# A helical minibinder on a phosphoglycerate mutase family protein

The starting design is an 89-residue minibinder that lays its second and third helices across a loop-rich surface of its target, a phosphoglycerate mutase family protein from Lactobacillaceae.

Target: MKTITVDFVRHGQTIFNTMNKLQGWADSPLTKAGIATADQAGQLLKNVTYQATYASDLKRAMDTAQHILQPNAFTGELQTDTAFREVFFGSFEGLDNDESWQTVGQSLGCQTQAQIIQKYSFEAARDAMHQADPRQLSENGLTFKRRVDAGLQRLLSRYADQDRILVVTHGTFIRSLVLRFGPQFDVLSSFPANGGVTTLQLTTANPGFDGLVTSYNRLS

Starting design: MFDVEDAKDLIKEVRAALNDGSVSEKELKKILRDAGFYIIAVIMTALGVDDELAEEYFEKLYKAVKGSLEELLKVYLETEKLFLELASQ

Structure prediction before any mutation:
Amino acid sequence: MKTITVDFVRHGQTIFNTMNKLQGWADSPLTKAGIATADQAGQLLKNVTYQATYASDLKRAMDTAQHILQPNAFTGELQTDTAFREVFFGSFEGLDNDESWQTVGQSLGCQTQAQIIQKYSFEAARDAMHQADPRQLSENGLTFKRRVDAGLQRLLSRYADQDRILVVTHGTFIRSLVLRFGPQFDVLSSFPANGGVTTLQLTTANPGFDGLVTSYNRLS
Amino acid sequence: MFDVEDAKDLIKEVRAALNDGSVSEKELKKILRDAGFYIIAVIMTALGVDDELAEEYFEKLYKAVKGSLEELLKVYLETEKLFLELASQ
């Protein structure tokens, strides 16, 4: 039986965050405040010894990771993995967040993503957006879960017992992990903050893996 | 697919809306706003411009949304032109 520890960090604030736009695979630059938040996360984590460091291959995550690693003793290469991308919002990418979720939630009697998740499930919110997408491009619940699990399984397979790994990723990605592996944390009332650190223990299981979120959304 | 072809299709839709005499000013501003941000995000994600250029256009669009239809249209057309130039490279 093997257990690894993974620190997931939500990338720093971006321009789309300040404009309240849906930002999945659509990218925008870090703001000055976003860079400062990435630097703060770097100070928070500077004394952690990482066996490996990862980011989603979306630029906002890679840029945040570079800032986090600046004060850290880690000397290896930052790696990227598409499994750690944010949800793909398809035709809703770049659109107004509130307007989009009001449209998606209308048939469910909901106005927000959090309401859909609370009333139904995380997967139901993905499926509702996929159904509402006129091109049906956005990730449904099954597609998203499969790539997340593939990414987590790869980490568990590659690293040794008690290794600690950094992964810079995205808000809805982290929310999905907390809903699955940290039900004691209220991720629906408190969305993962930019620069917030969420810690997951991954343990080999048969089949697959078990997870336990031991800390959520740490900023200090 | 959130790629160059999606942005080209969106440009065609925007041009059709600009030529449609029945589209209200409020709806046209919404169309230009949404299309402008979609297109610059495709530029950044699919065409790989540097952060400085991307930030310039995001900031231009953000400011223009708060202004007149004429201001927004001007910045939208600049964004469309940048996309078409980059996509042709």

On binder helix 2, F37 rests against target F16, M19 and K21, while M44 lies along target D27, S28 and P29. On binder helix 3, F58 spans target I15, F16, S28 and P29. Around them, binder D6, R33 and D51 form salt bridges with target R135, E99 and K59, respectively.

Every structure and binding verdict here comes from computation, not experiment. Each variant is built on and compared with the baseline, the best design so far. Edits always refer to the binder.

## Helix 2 and its neighbours

Problem: What does R33K, on helix 2, do?

Solution: Predicted affinity decreases sharply. Arginine pairs with target E99 despite the nearby positive charge of target K21. Lysine keeps the charge, yet the variant has no reliable placement, so arginine's reach or shape may matter.

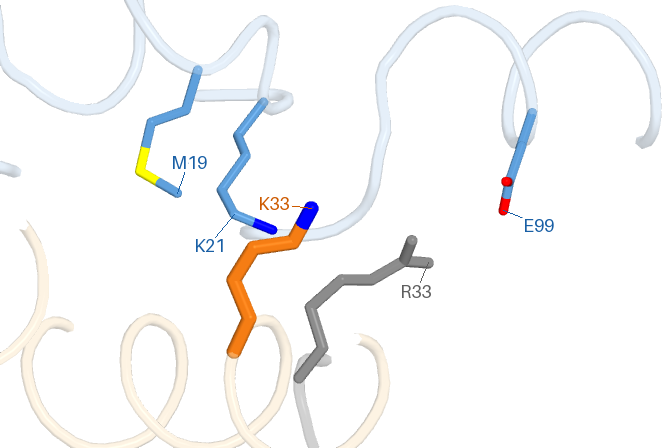
R33K beside target M19, K21 and E99, with the old side chain gray, the new one orange and target residues blue. These views use one predicted model apiece and draw its polar contacts as dashes; only those that persist from model to model count as bonds in the text.

Problem: How does F2W+D34E, in the N-terminal loop and helix 2, fare?

Solution: It is expected to be a much weaker binder. Binder F2 nestles among target W25, A26, F88 and E93, and binder D34 meets target L95. With both enlarged, the complex becomes uncertain. Crowding is plausible, but either edit could be responsible.

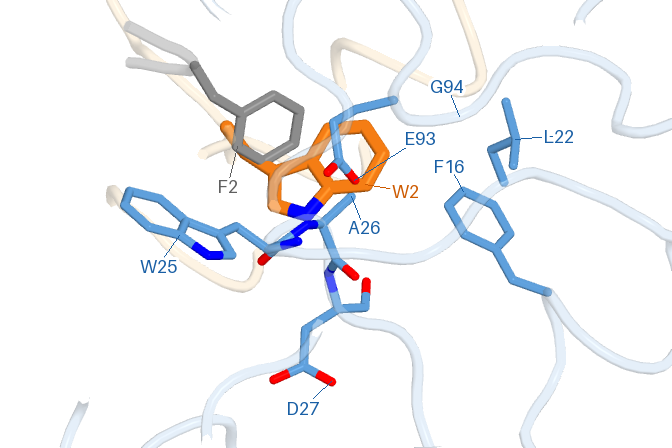
F2W overlaid on the baseline's pose, near target W25, A26 and E93.

Problem: What about L10V+Y38Q, on helices 1 and 2?

Solution: Predicted affinity increases greatly, and both edits enter the baseline. Where tyrosine leaned on target E93, glutamine hydrogen-bonds to the backbone of target S91 and E93 and rests against target L95. Valine only grazes target R135, where leucine had no steady contact, and binder F2 loses target W25, A26 and E93. An amide suits exposed loop backbone, which may explain the gain, though neither edit is tested alone.

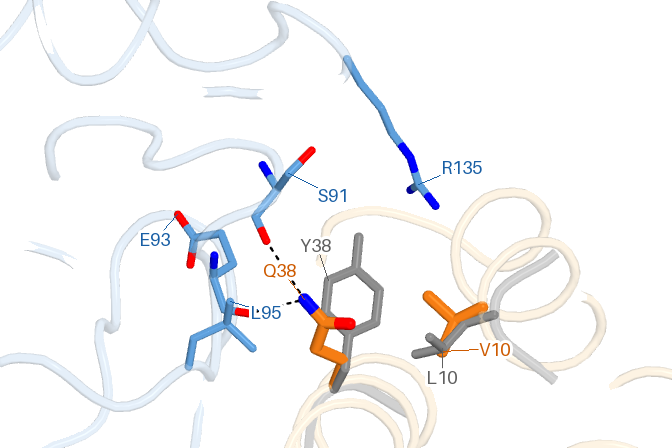
Y38Q and L10V with target S91, E93, L95 and R135.

Problem: What follows from M44Q+Y62I, on helices 2 and 3?

Solution: Predicted affinity decreases steeply. The baseline's methionine covers target D27 to P29, and its tyrosine meets target M19. The variant finds no convincing fit, perhaps because a polar amide and a shorter, branched side chain pack these surfaces poorly.

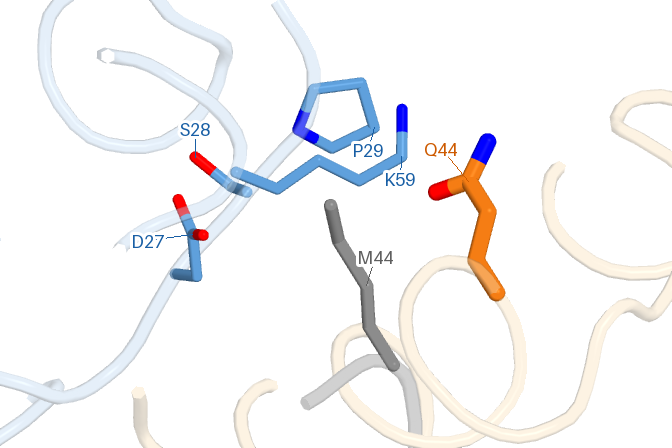
M44Q with target D27, S28, P29 and K59.

Problem: How does helix 2 take A41R?

Solution: A far weaker binder is expected. Alanine sits against target F16, whereas with arginine the binder cannot be placed reliably. There is probably too little room for a long, charged side chain.

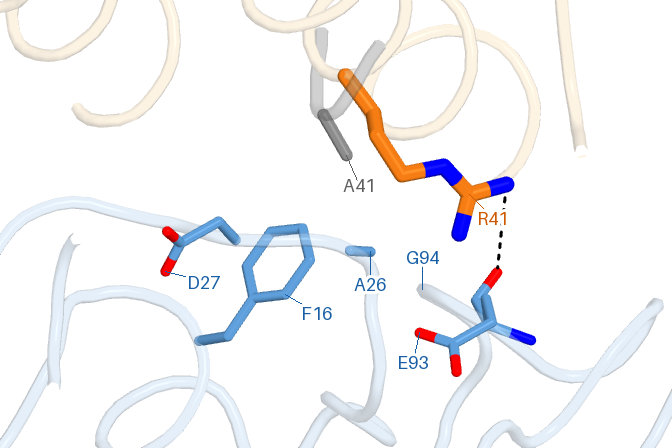
A41R among target F16, A26, D27, E93 and G94.

Problem: And D34M, on the same helix?

Solution: Predicted affinity decreases substantially. Aspartate touches target L95, and methionine might seem a natural partner for leucine, but no dependable complex emerges. That contact does not explain the loss.

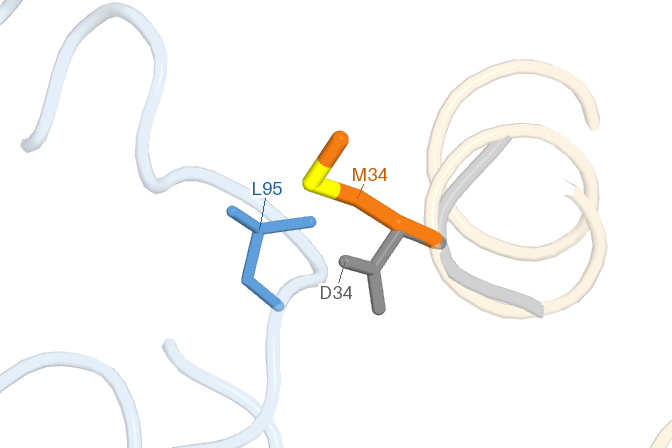
D34M overlaid on the baseline's pose, beside target L95.

## The N-terminus and the interface rim

Problem: What does M1H do at the start of the chain?

Solution: The variant is expected to be a much weaker binder. Methionine brushes target W25, and histidine brushes both target W25 and F88. So small a shift leaves the drop unexplained.

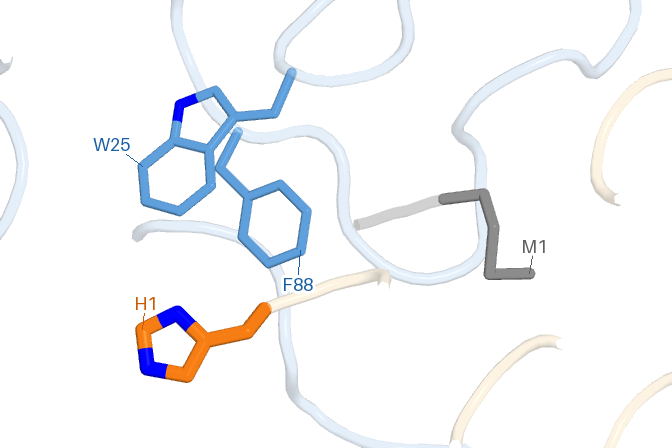
M1H near target W25 and F88, with the old binder overlaid on the new pose.

Problem: How does E59K+Y62M, on helix 3, compare?

Solution: There is a large decrease in predicted affinity. Lysine loses glutamate's faint contact with target M19, while methionine, like the tyrosine before it, lies against that residue. Binder K30 gains a salt bridge to target E99. The charge reversal, the missing ring or both may outweigh it.

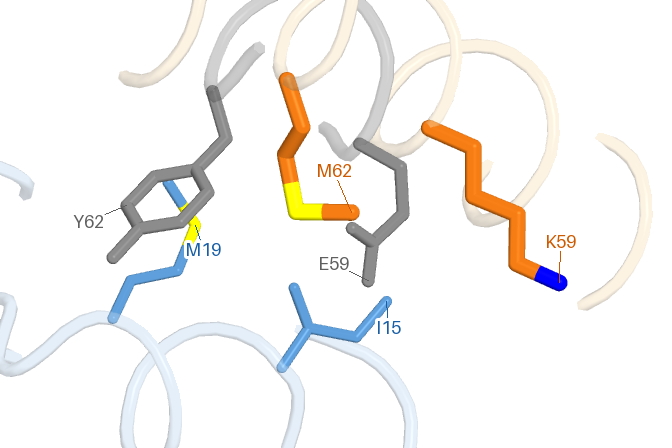
Y62M and E59K beside target I15 and M19.

Problem: What happens with M1N?

Solution: Predicted affinity decreases. Asparagine makes fuller contact with target W25 than methionine does, but binder D6 loses its salt bridge to target R135, which may contribute.

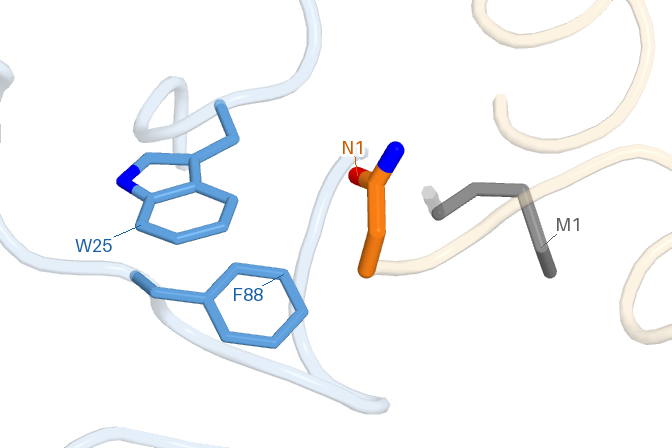
M1N near target W25 and F88, with the old binder overlaid on the new pose.

Problem: What about M1F+R33N?

Solution: This is expected to be a far weaker binder. Phenylalanine turns a glancing contact with target W25 into real packing. Asparagine merely skims target K21 and lacks arginine's bridge to target E99, although binder K30 picks up that partner. Other edits at each position lower predicted affinity on their own, so both may contribute.

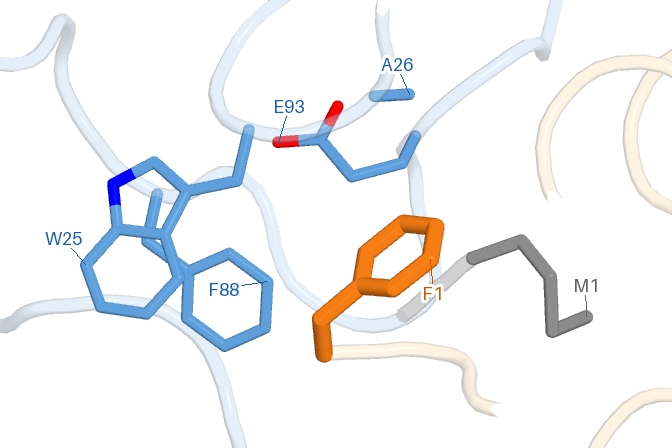
M1F near target W25, A26, F88 and E93, with the old binder overlaid on the new pose.

## Around target I15 and P29

Problem: What does D51W do on helix 3?

Solution: Predicted affinity decreases sharply. Aspartate touches target P29 and pairs with target K59, though it also lies near the negative target D63. Tryptophan leaves the binding arrangement unresolved, suggesting that a small, salt-bridging residue is worth that repulsion.

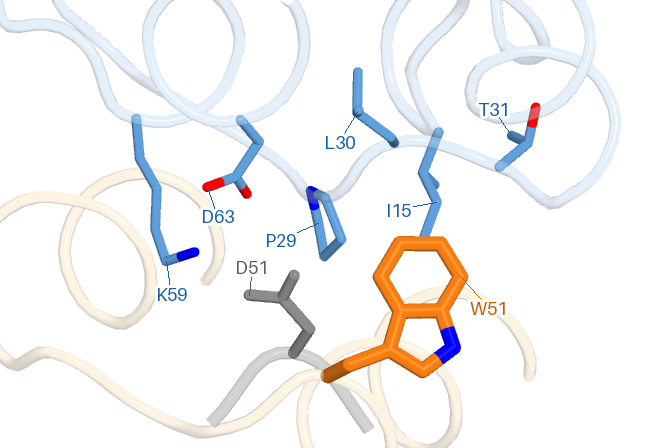
D51W with target P29, K59 and D63.

Problem: How does Q38H+F58I, on helices 2 and 3, fare?

Solution: It is expected to be a weaker binder. Histidine keeps the backbone hydrogen bond to target E93, but only rests on target S91 and leaves target L95. Isoleucine touches target F16 and M19, giving up phenylalanine's contacts with target I15, S28 and P29. Binder F2 regains target W25, A26 and E93, apparently without making up the difference.

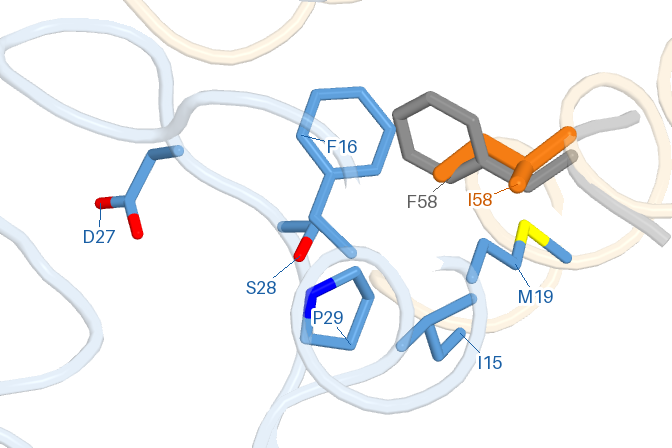
F58I with target I15, F16, M19, S28 and P29.

Problem: What comes of M44T+F58V?

Solution: Predicted affinity decreases greatly. Threonine trades methionine's packing along target D27 to P29 for a hydrogen bond to the target D27 backbone. Valine reaches target I15, F16 and M19 but not S28 or P29. Both edits uncover the same loop, a likely reason for the loss.

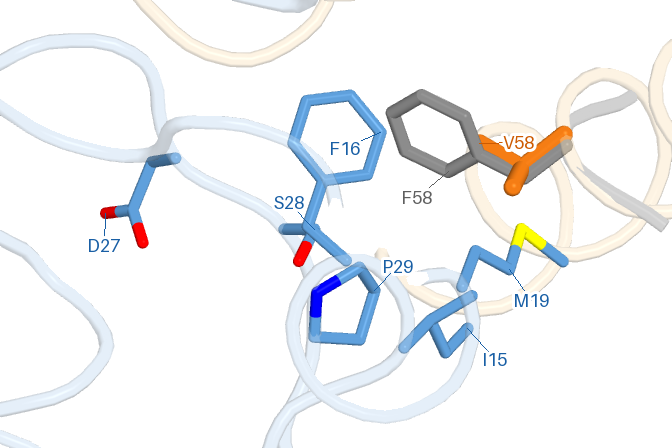
F58V with target I15, F16, M19, S28 and P29.

Problem: What does E59Y bring to helix 3?

Solution: Predicted affinity is essentially unchanged, so the baseline stays. Tyrosine settles on target I15 and M19, where glutamate only grazed M19. The loss of the bridge from binder D6 to target R135 may offset this.

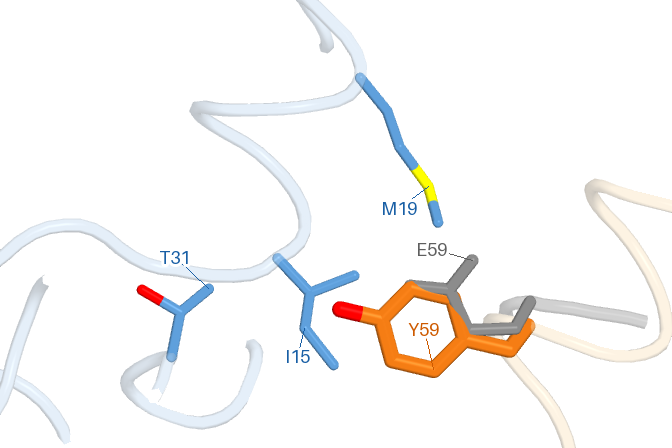
E59Y beside target I15, M19 and T31.

Problem: How does helix 2 take M44Y?

Solution: The variant is expected to be a stronger binder and becomes the baseline. Tyrosine covers target D27, S28 and P29 as methionine did, and its flat ring may fit proline and loop backbone better. Contacts with target R135 also shift: binder D6 adds packing, and binder D9 replaces binder E13 in a salt bridge.

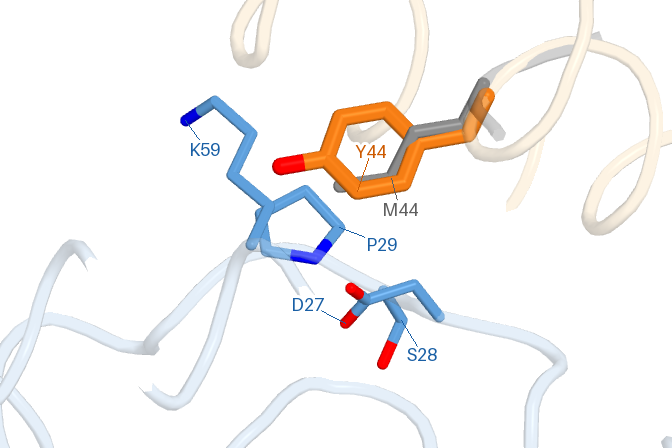
M44Y with target D27, S28, P29 and K59.

Problem: What does E59Y do on this baseline?

Solution: Predicted affinity again holds about level, and the edit is not kept. Tyrosine firms up glutamate's light contacts with target I15 and M19. Meanwhile, target R135 loses binder D6's packing and switches from binder D9 back to binder E13, possibly cancelling any benefit.

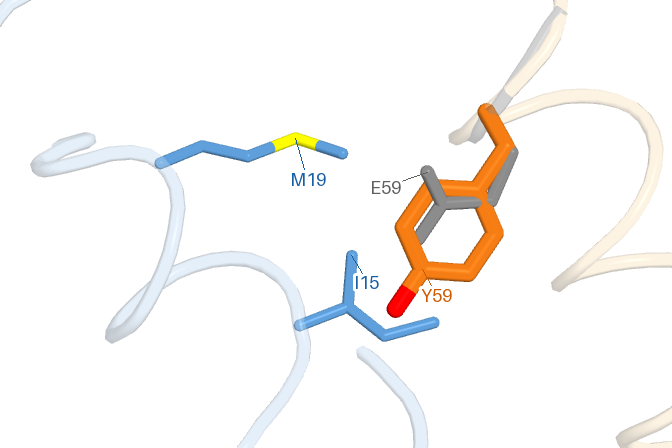
E59Y beside target I15 and M19.

## The whole interface

The best design carries L10V+Y38Q+M44Y. Its interface is modelled with confidence, and it is expected to be a much stronger binder than the start.

Final design: MFDVEDAKDVIKEVRAALNDGSVSEKELKKILRDAGFQIIAVIYTALGVDDELAEEYFEKLYKAVKGSLEELLKVYLETEKLFLELASQ

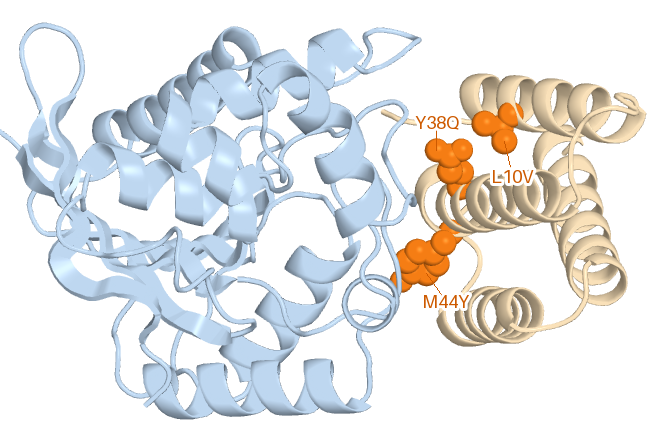
The final complex, with the target pale blue, the binder pale orange and the side chains changed by L10V+Y38Q+M44Y as orange spheres.

The predictions favor broad packing over target I15, F16, M19 and the D27 to P29 loop, supplied by binder aromatics F37, Y44, F58 and Y62, with a small residue at binder position 41. At the target's S91 to L95 loop they favor the backbone-bonding amide of binder Q38, introduced together with V10. Around this core, they favor keeping binder R33 opposite target E99, binder D51 opposite target K59, and acidic side chains near target R135.

They argue against shrinking binder positions 44 and 58 together, putting a bulky charge at 41, or replacing binder M1 and D34 with the residues tried. Extra contact at the rim is not enough to raise predicted affinity, and even a swap that preserves charge can lower it sharply.